Mutating a minibinder against the antitoxin HigA

The starting design is a helical, 77-residue minibinder that rests its first and fourth helices against a bacterial HigA family addiction module antidote protein.

Target sequence: MRQLQTVTGDNQHARRKDTPVHPGEILLEDFMKPLGITQYRLAKELHVYPRRVNEIVHGKRAITADTALRLARFLGTSPEVWMNLQAHYDLEVARDSVELQIREEVTPYSV

Starting design: MTEEERQKRKQELLDRAIFLAAQLRRLGPEAFEGLTIEELEEMIDVINERENKGAFAKMKKALEEALRRKEAEEAAQ

Predicted structure:
């Protein structure tokens, strides 16, 4: 009962160029884990409900400007870096799903 | 360049380093392919100047590894 989803049965996990990275993954893997900061502690330090942190790190919630300002204060980043990571993620997702349709539907302004 | 412009440039370099660390997760070492040794050194320097540089330790390590890789490539030519 096997199906051959790939020719060799492998997938190049280390080469997922088009897999968008949610900024919550960056928060979890590049800040929280290396610093030993739990989701509970981060929520306390940011003065937000733990559900907000949980949903962000699981990619279920966008980083808003409010969250970006809190993260910047606590971690010593700019707030802009979080907003830019979110915008980049949103564009990557949209490119993967709708870019061809948009090219068919929307005509460039001629200048 | 004013001190305000200098601080803005330093923040832009830190933001770029954070963005590249995110890309490393997606692309592996290819995330650093378009960077020069000088650019990598600048990013490492900006991190080292911060009082909270420990918050960026993982990113600094990734930048240092990329720097060593490019230095080895240059030495092999």
């Amino acid at each position: 009962m096997r199906q051959l989803q790939t020719v060799t049965g492998d997938n190049q996990h280390a080469r997922r160029k088009d897999t968008p990275v949610h900024p919550g993954e960056i928060l979890l893997e590049d800040f929280m884990k290396p610093l030993g900061i739990t989701q509970y502690r981060l929520a306390k330090e940011l003065h937000v409900y733990p559900r907000r942190v949980n949903e962000i790190v699981h990619g279920k919630r966008a980083i808003t400007a409010d969250t970006a300002l809190r993260l910047a204060r606590f971690l010593g980043t700019s707030p802009e870096v979080w907003m830019n990571l979110q915008a980049h993620y949103d564009l990557e997702v949209a490119r993967d799903s709708v870019e061809l349709q948009i090219r068919e539907e929307v005509t460039p302004y001629s200048v | 360049m004013t001190e305000e412009e200098r601080q803005k440039r330093k923040q832009e370099l830190l933001d770029r380093a954070i963005f590249l660390a995110a890309q490393l997760r997606r692309l592996g070492p290819e995330a650093f392919e378009g960077l020069t040794i000088e650019e990598l050194e600048e990013m490492i320097d900006v991190i080292n100047e911060r009082e909270n540089k420990g918050a960026f330790a993982k990113m600094k390590k990734a930048l240092e590894e990329a720097l060593r890789r490019k230095e080895a490539e240059e030495a092999a030519q």

On binder helix 1, I18, F19 and A22 cover a largely hydrophobic surface including target I26, F31, V81 and L85, flanked by polar contacts from binder D15, R25 and R26. From helix 4, F56 and M59 also meet target F31. All structures and binding effects described here, however plausible, are computed rather than measured. Residues belong to the binder unless assigned to the target, and the starting design is the first lead.

The mutant D15I/R26W is predicted to reduce affinity sharply. It gives up the hydrogen bond from D15 to target S78 and the salt bridge from R26 to target E92. No reliable binding mode emerges, and either loss could be responsible.

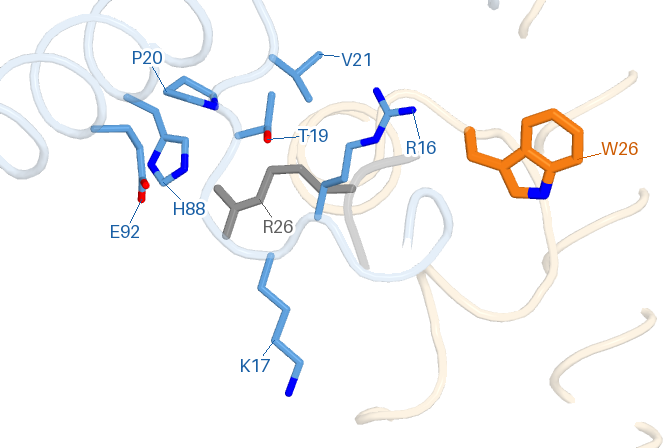
R26W, overlaid on the earlier pose near target T19, P20 and E92, with the old side chain gray, the new one orange and target residues blue. Here and below, any dashes link polar atoms that lie close in one sampled model; a bond that most other predictions lack is treated as absent in the text.

With F19M/L35V, predicted affinity improves, and this mutant becomes the current lead. F19 contacts target L85 and H88, whereas flexible methionine also reaches target V81 and N84. Loop position 35 makes no lasting contact either way, so methionine is the likelier contributor, although it is not tested alone.

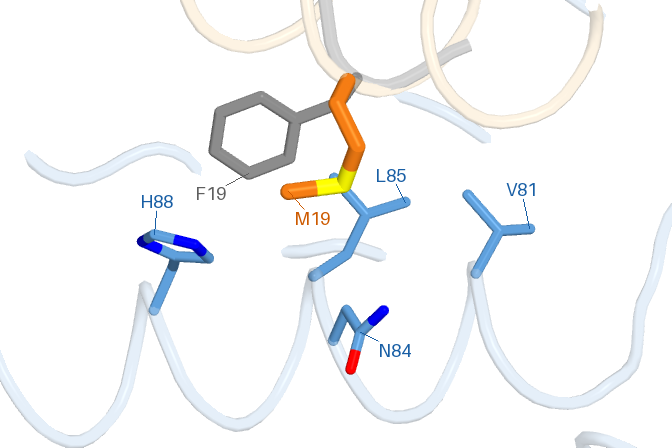
F19M beside target V81, N84, L85 and H88.

R25A/A55V/F56T is expected to render the binder far less potent than the current lead. A25 cannot keep the salt bridges to target E25 and D30. On helix 4, V55 loses touch with target L35, and T56 leaves target F31 and T77 for D30 and P34 as the binder shifts.

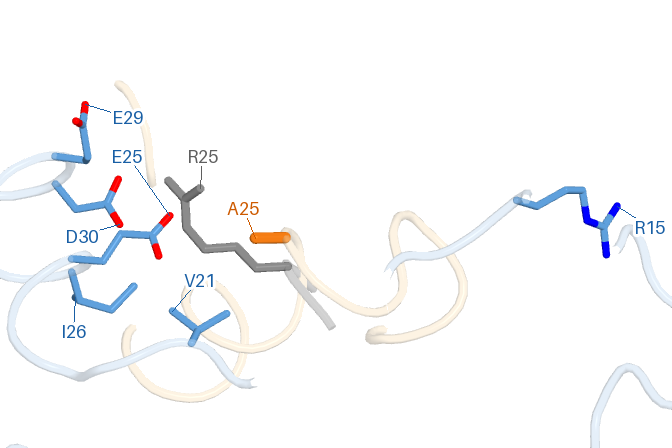
R25A beside target V21, E25, E29 and D30.

D15Y/A55L/F56L is predicted to reduce affinity greatly. Y15 abandons target S78 for N84, L85 and H88, while M19 loses target V81 and N84 in a shifted pose, suggesting competition for the same surface. L55 gains target F31, but L56 lacks phenylalanine's contact with target T77.

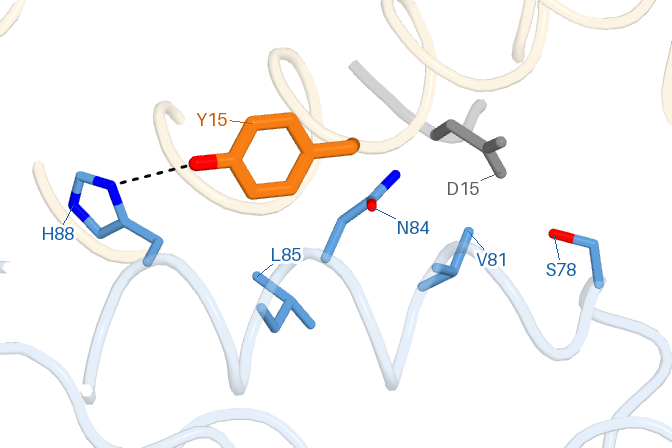
D15Y with target S78, V81, N84, L85 and H88.

With M19I/A22Q, computed affinity is roughly retained, and the lead stands. Isoleucine touches the same residues as methionine. Q22 keeps alanine's contact with target I26 and adds hydrogen bonds to the backbone of target V21 and L85. The cost of stripping water from its amide may offset those bonds.

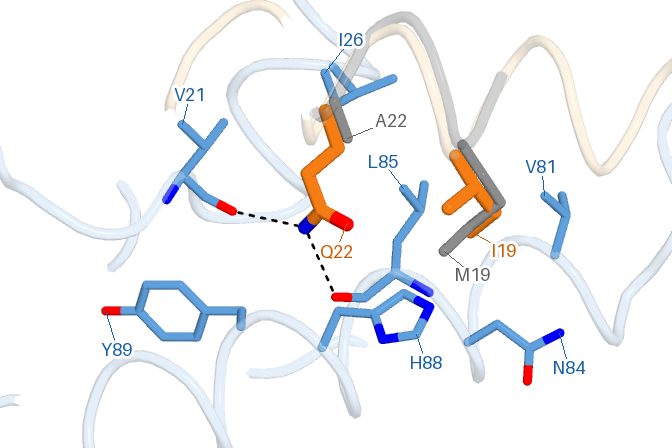
M19I and A22Q among target V21, I26, V81, N84, L85 and H88.

A21M is expected to make the binder more potent, and it joins the current lead. On helix 1, A21 only grazes target D30, and methionine brushes both target I26 and D30. A little extra hydrophobic coverage may help, but such light contacts do not fully explain the gain.

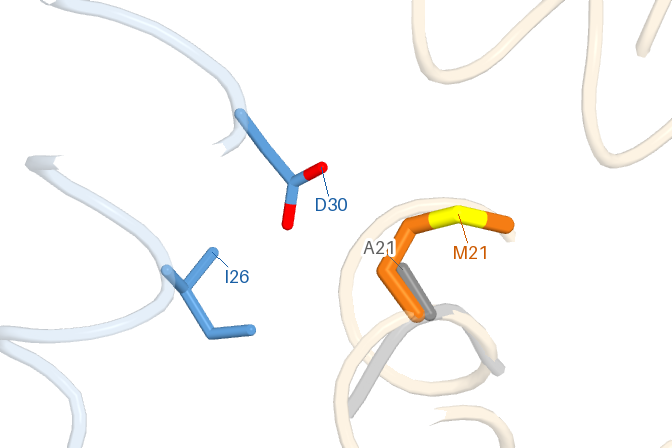
A21M near target I26 and D30.

R26V/R50Q, compared with the current lead, is predicted to reduce affinity. V26 forms a backbone hydrogen bond with target R16 but loses the salt bridge to target E92. Loop residue Q50 no longer hydrogen-bonds to the backbone of target G76. Both sites plausibly suit arginine's long reach and hydrogen-bond donors.

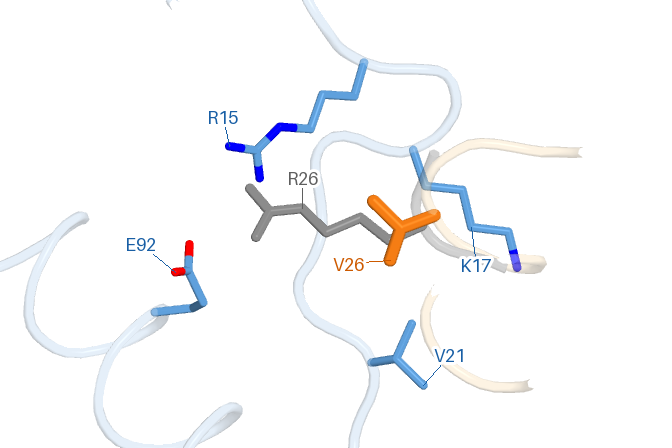
R26V near target K17, V21 and E92.

For E41R/K58R, modelled affinity stays about level, and neither mutation is kept. Position 41, on helix 3, has no stable contact before or after. R58 preserves lysine's contact with target P34 and its hydrogen bond to the backbone of target E29, though not the salt bridge to that residue.

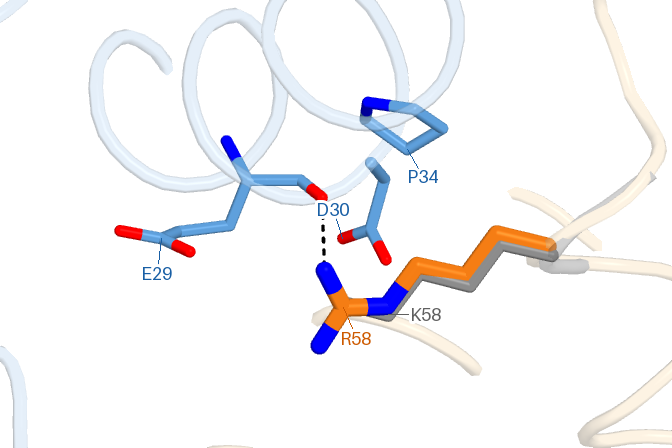
K58R beside target E29, D30 and P34.

K8R/M21A is expected to leave the binder less potent. Neither side chain at position 8 engages the target, and A21, like methionine, only skims target I26 and D30. The contacts reveal little, but the result agrees with the earlier preference for M21.

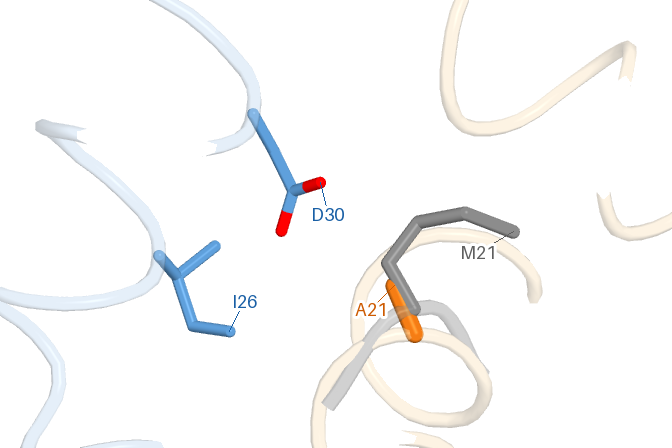
M21A near target I26 and D30.

A55I alone is predicted to reduce affinity steeply. The larger, branched side chain exchanges target L35 for D30 and F31. Meanwhile, F56 loses target T77, M19 loses target H88, and N52 loses its hydrogen bond to the backbone of target L75. In this background, isoleucine seems to unsettle other contacts.

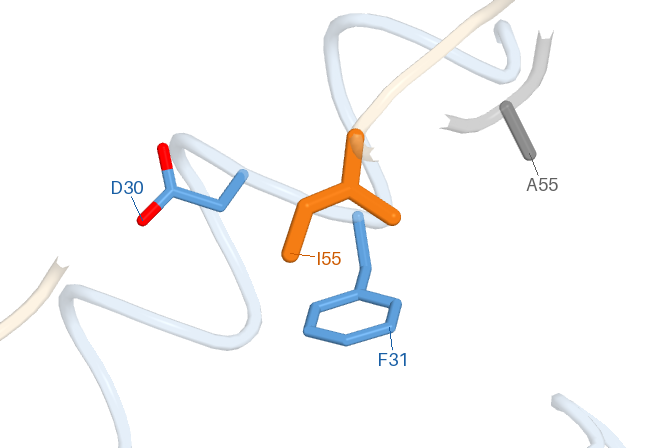
A55I beside target D30 and F31, with the old binder overlaid on the new pose.

With M19F/R50H/F56I, predicted affinity is greatly diminished. F19 gives up target V81 and N84, H50 loses the hydrogen bond to target G76, and I56 no longer holds onto the target. Three sites lose contacts together, so the cost cannot be apportioned.

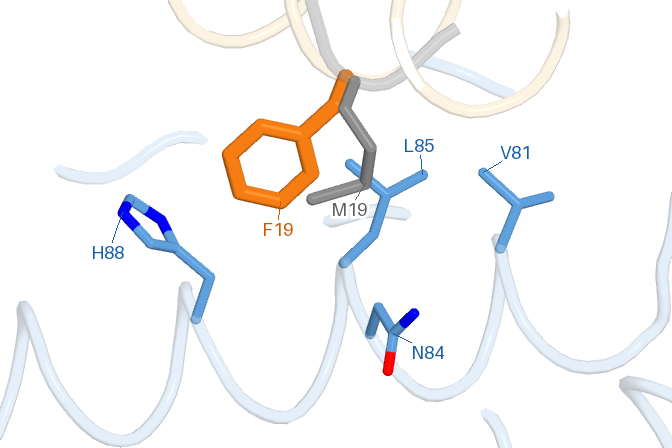
M19F beside target V81, N84, L85 and H88.

D15W/M21L/F56L is expected to render the binder much less potent. Like tyrosine, W15 leaves target S78 for N84, L85 and H88, the binder shifts, and M19 loses target V81 and N84. L21 merely grazes target D30, and L56 again keeps target F31 without T77.

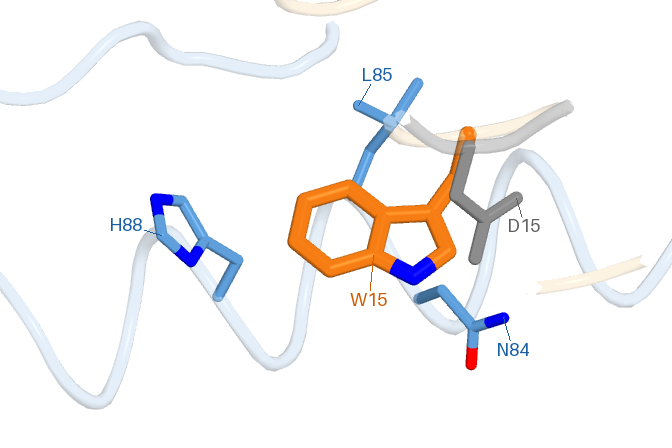
D15W beside target N84, L85 and H88, with the old binder overlaid on the new pose.

E30D is predicted to roughly preserve affinity and is not adopted. This helix 2 position makes no persistent target contact with either acid, so shortening it presumably matters little.

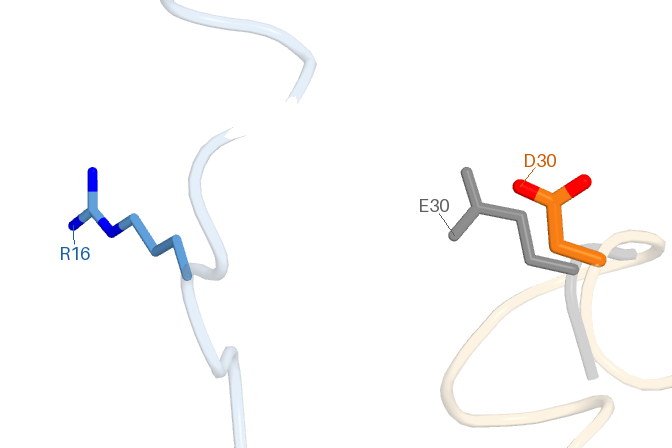
Binder mutation E30D, shown with target R16.

With D15E, computed affinity is diminished versus the current lead. Glutamate keeps the hydrogen bond to target S78 and the contact with target V81, but its extra methylene brings negative charge close to target E80. Repulsion is the likely cost of this conservative mutation.

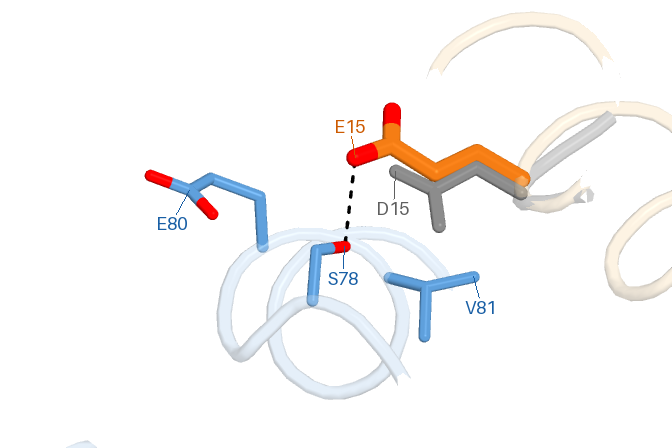
D15E beside target S78, E80 and V81.

L27Y/N48D/A55I is expected to make the binder more potent, and all three mutations enter the current lead. Unlike leucine, Y27 on helix 1 lightly touches target K17 and E92, while position 48 on helix 3 remains without steady contact. I55 now keeps target L35 and adds target F31 and L75, a more hydrophobic setting than it finds as a single mutation. This may outweigh the loss of the N52 hydrogen bond. One or both partner mutations apparently change how isoleucine fits, though the contacts do not show how.

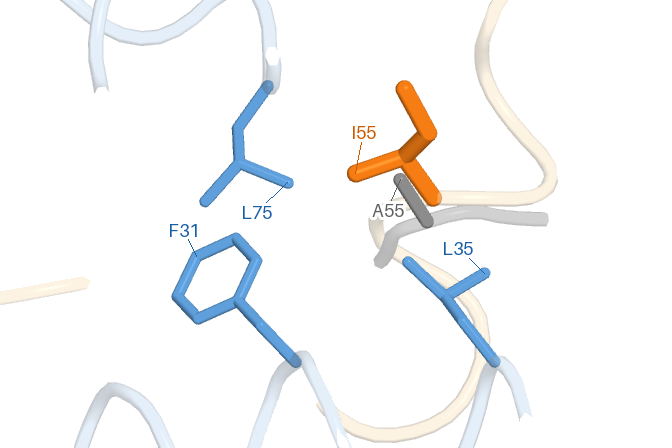
A55I among target F31, L35 and L75.

K10F/M19Y/I55A is predicted to reduce affinity severely. Position 10 stays out of contact, and Y19 keeps methionine's contacts while adding a hydrogen bond to target N84. A55 retains target L35 but surrenders target F31 and L75. That lost packing is a plausible cause, although the other mutations may contribute.

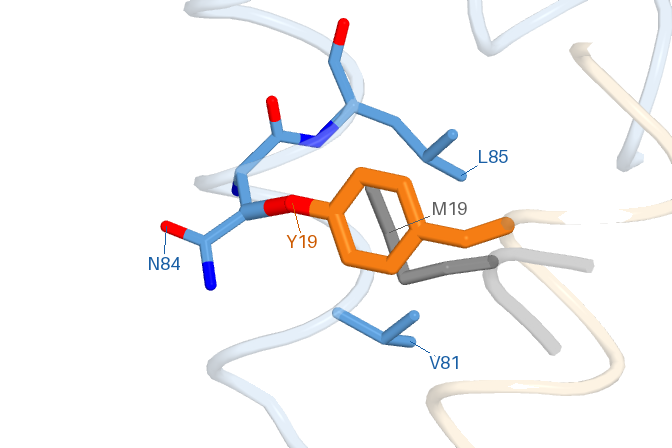
M19Y beside target V81, N84 and L85.

For I18L/R25N/R50Y, predicted affinity falls far below that of the current lead. The mutations reshape the side chain lying against target F31, T77 and V81, remove the charge paired with target D30, and replace the hydrogen-bond donor to target G76. The mutant cannot be placed reliably, so its new contacts are unknown.

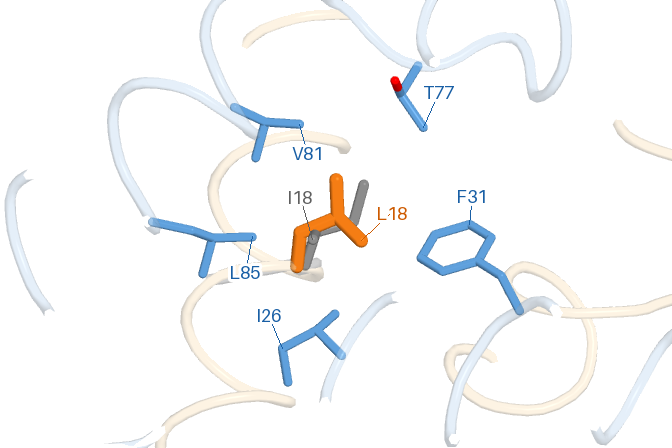
I18L, overlaid on the earlier pose near target F31, T77 and V81.

The best design overall carries F19M, A21M, L27Y, L35V, N48D and A55I. It is predicted to bind far better than the starting design, with a confidently modelled interface.

Final design: MTEEERQKRKQELLDRAIMLMAQLRRYGPEAFEGVTIEELEEMIDVIDERENKGIFAKMKKALEEALRRKEAEEAAQ

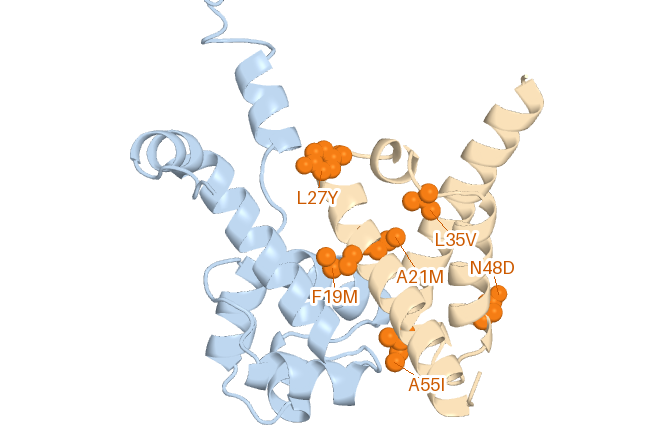
The final complex, with the target pale blue, the binder pale orange and side chains that differ from the start as orange spheres.

Against this target, the predictions favor a hydrophobic center: I18 and aromatic F56 against target F31 and T77, flexible M19 across target V81, N84 and L85, and methionine at peripheral position 21. Isoleucine at 55 is favored in the company of Y27 and D48, where it reaches target F31, L35 and L75. Around this center, the favored design keeps a short aspartate at 15 for target S78, arginines at 25 and 26 for target D30, E92 and D96, and long basic side chains at 50 and 58 for the target backbone.

The predictions disfavor glutamate at 15 and A55I on its own. They also disfavor mutants that put bulky residues at 15 or replace R25, R26, R50 or F56, although that evidence comes only from combined mutations.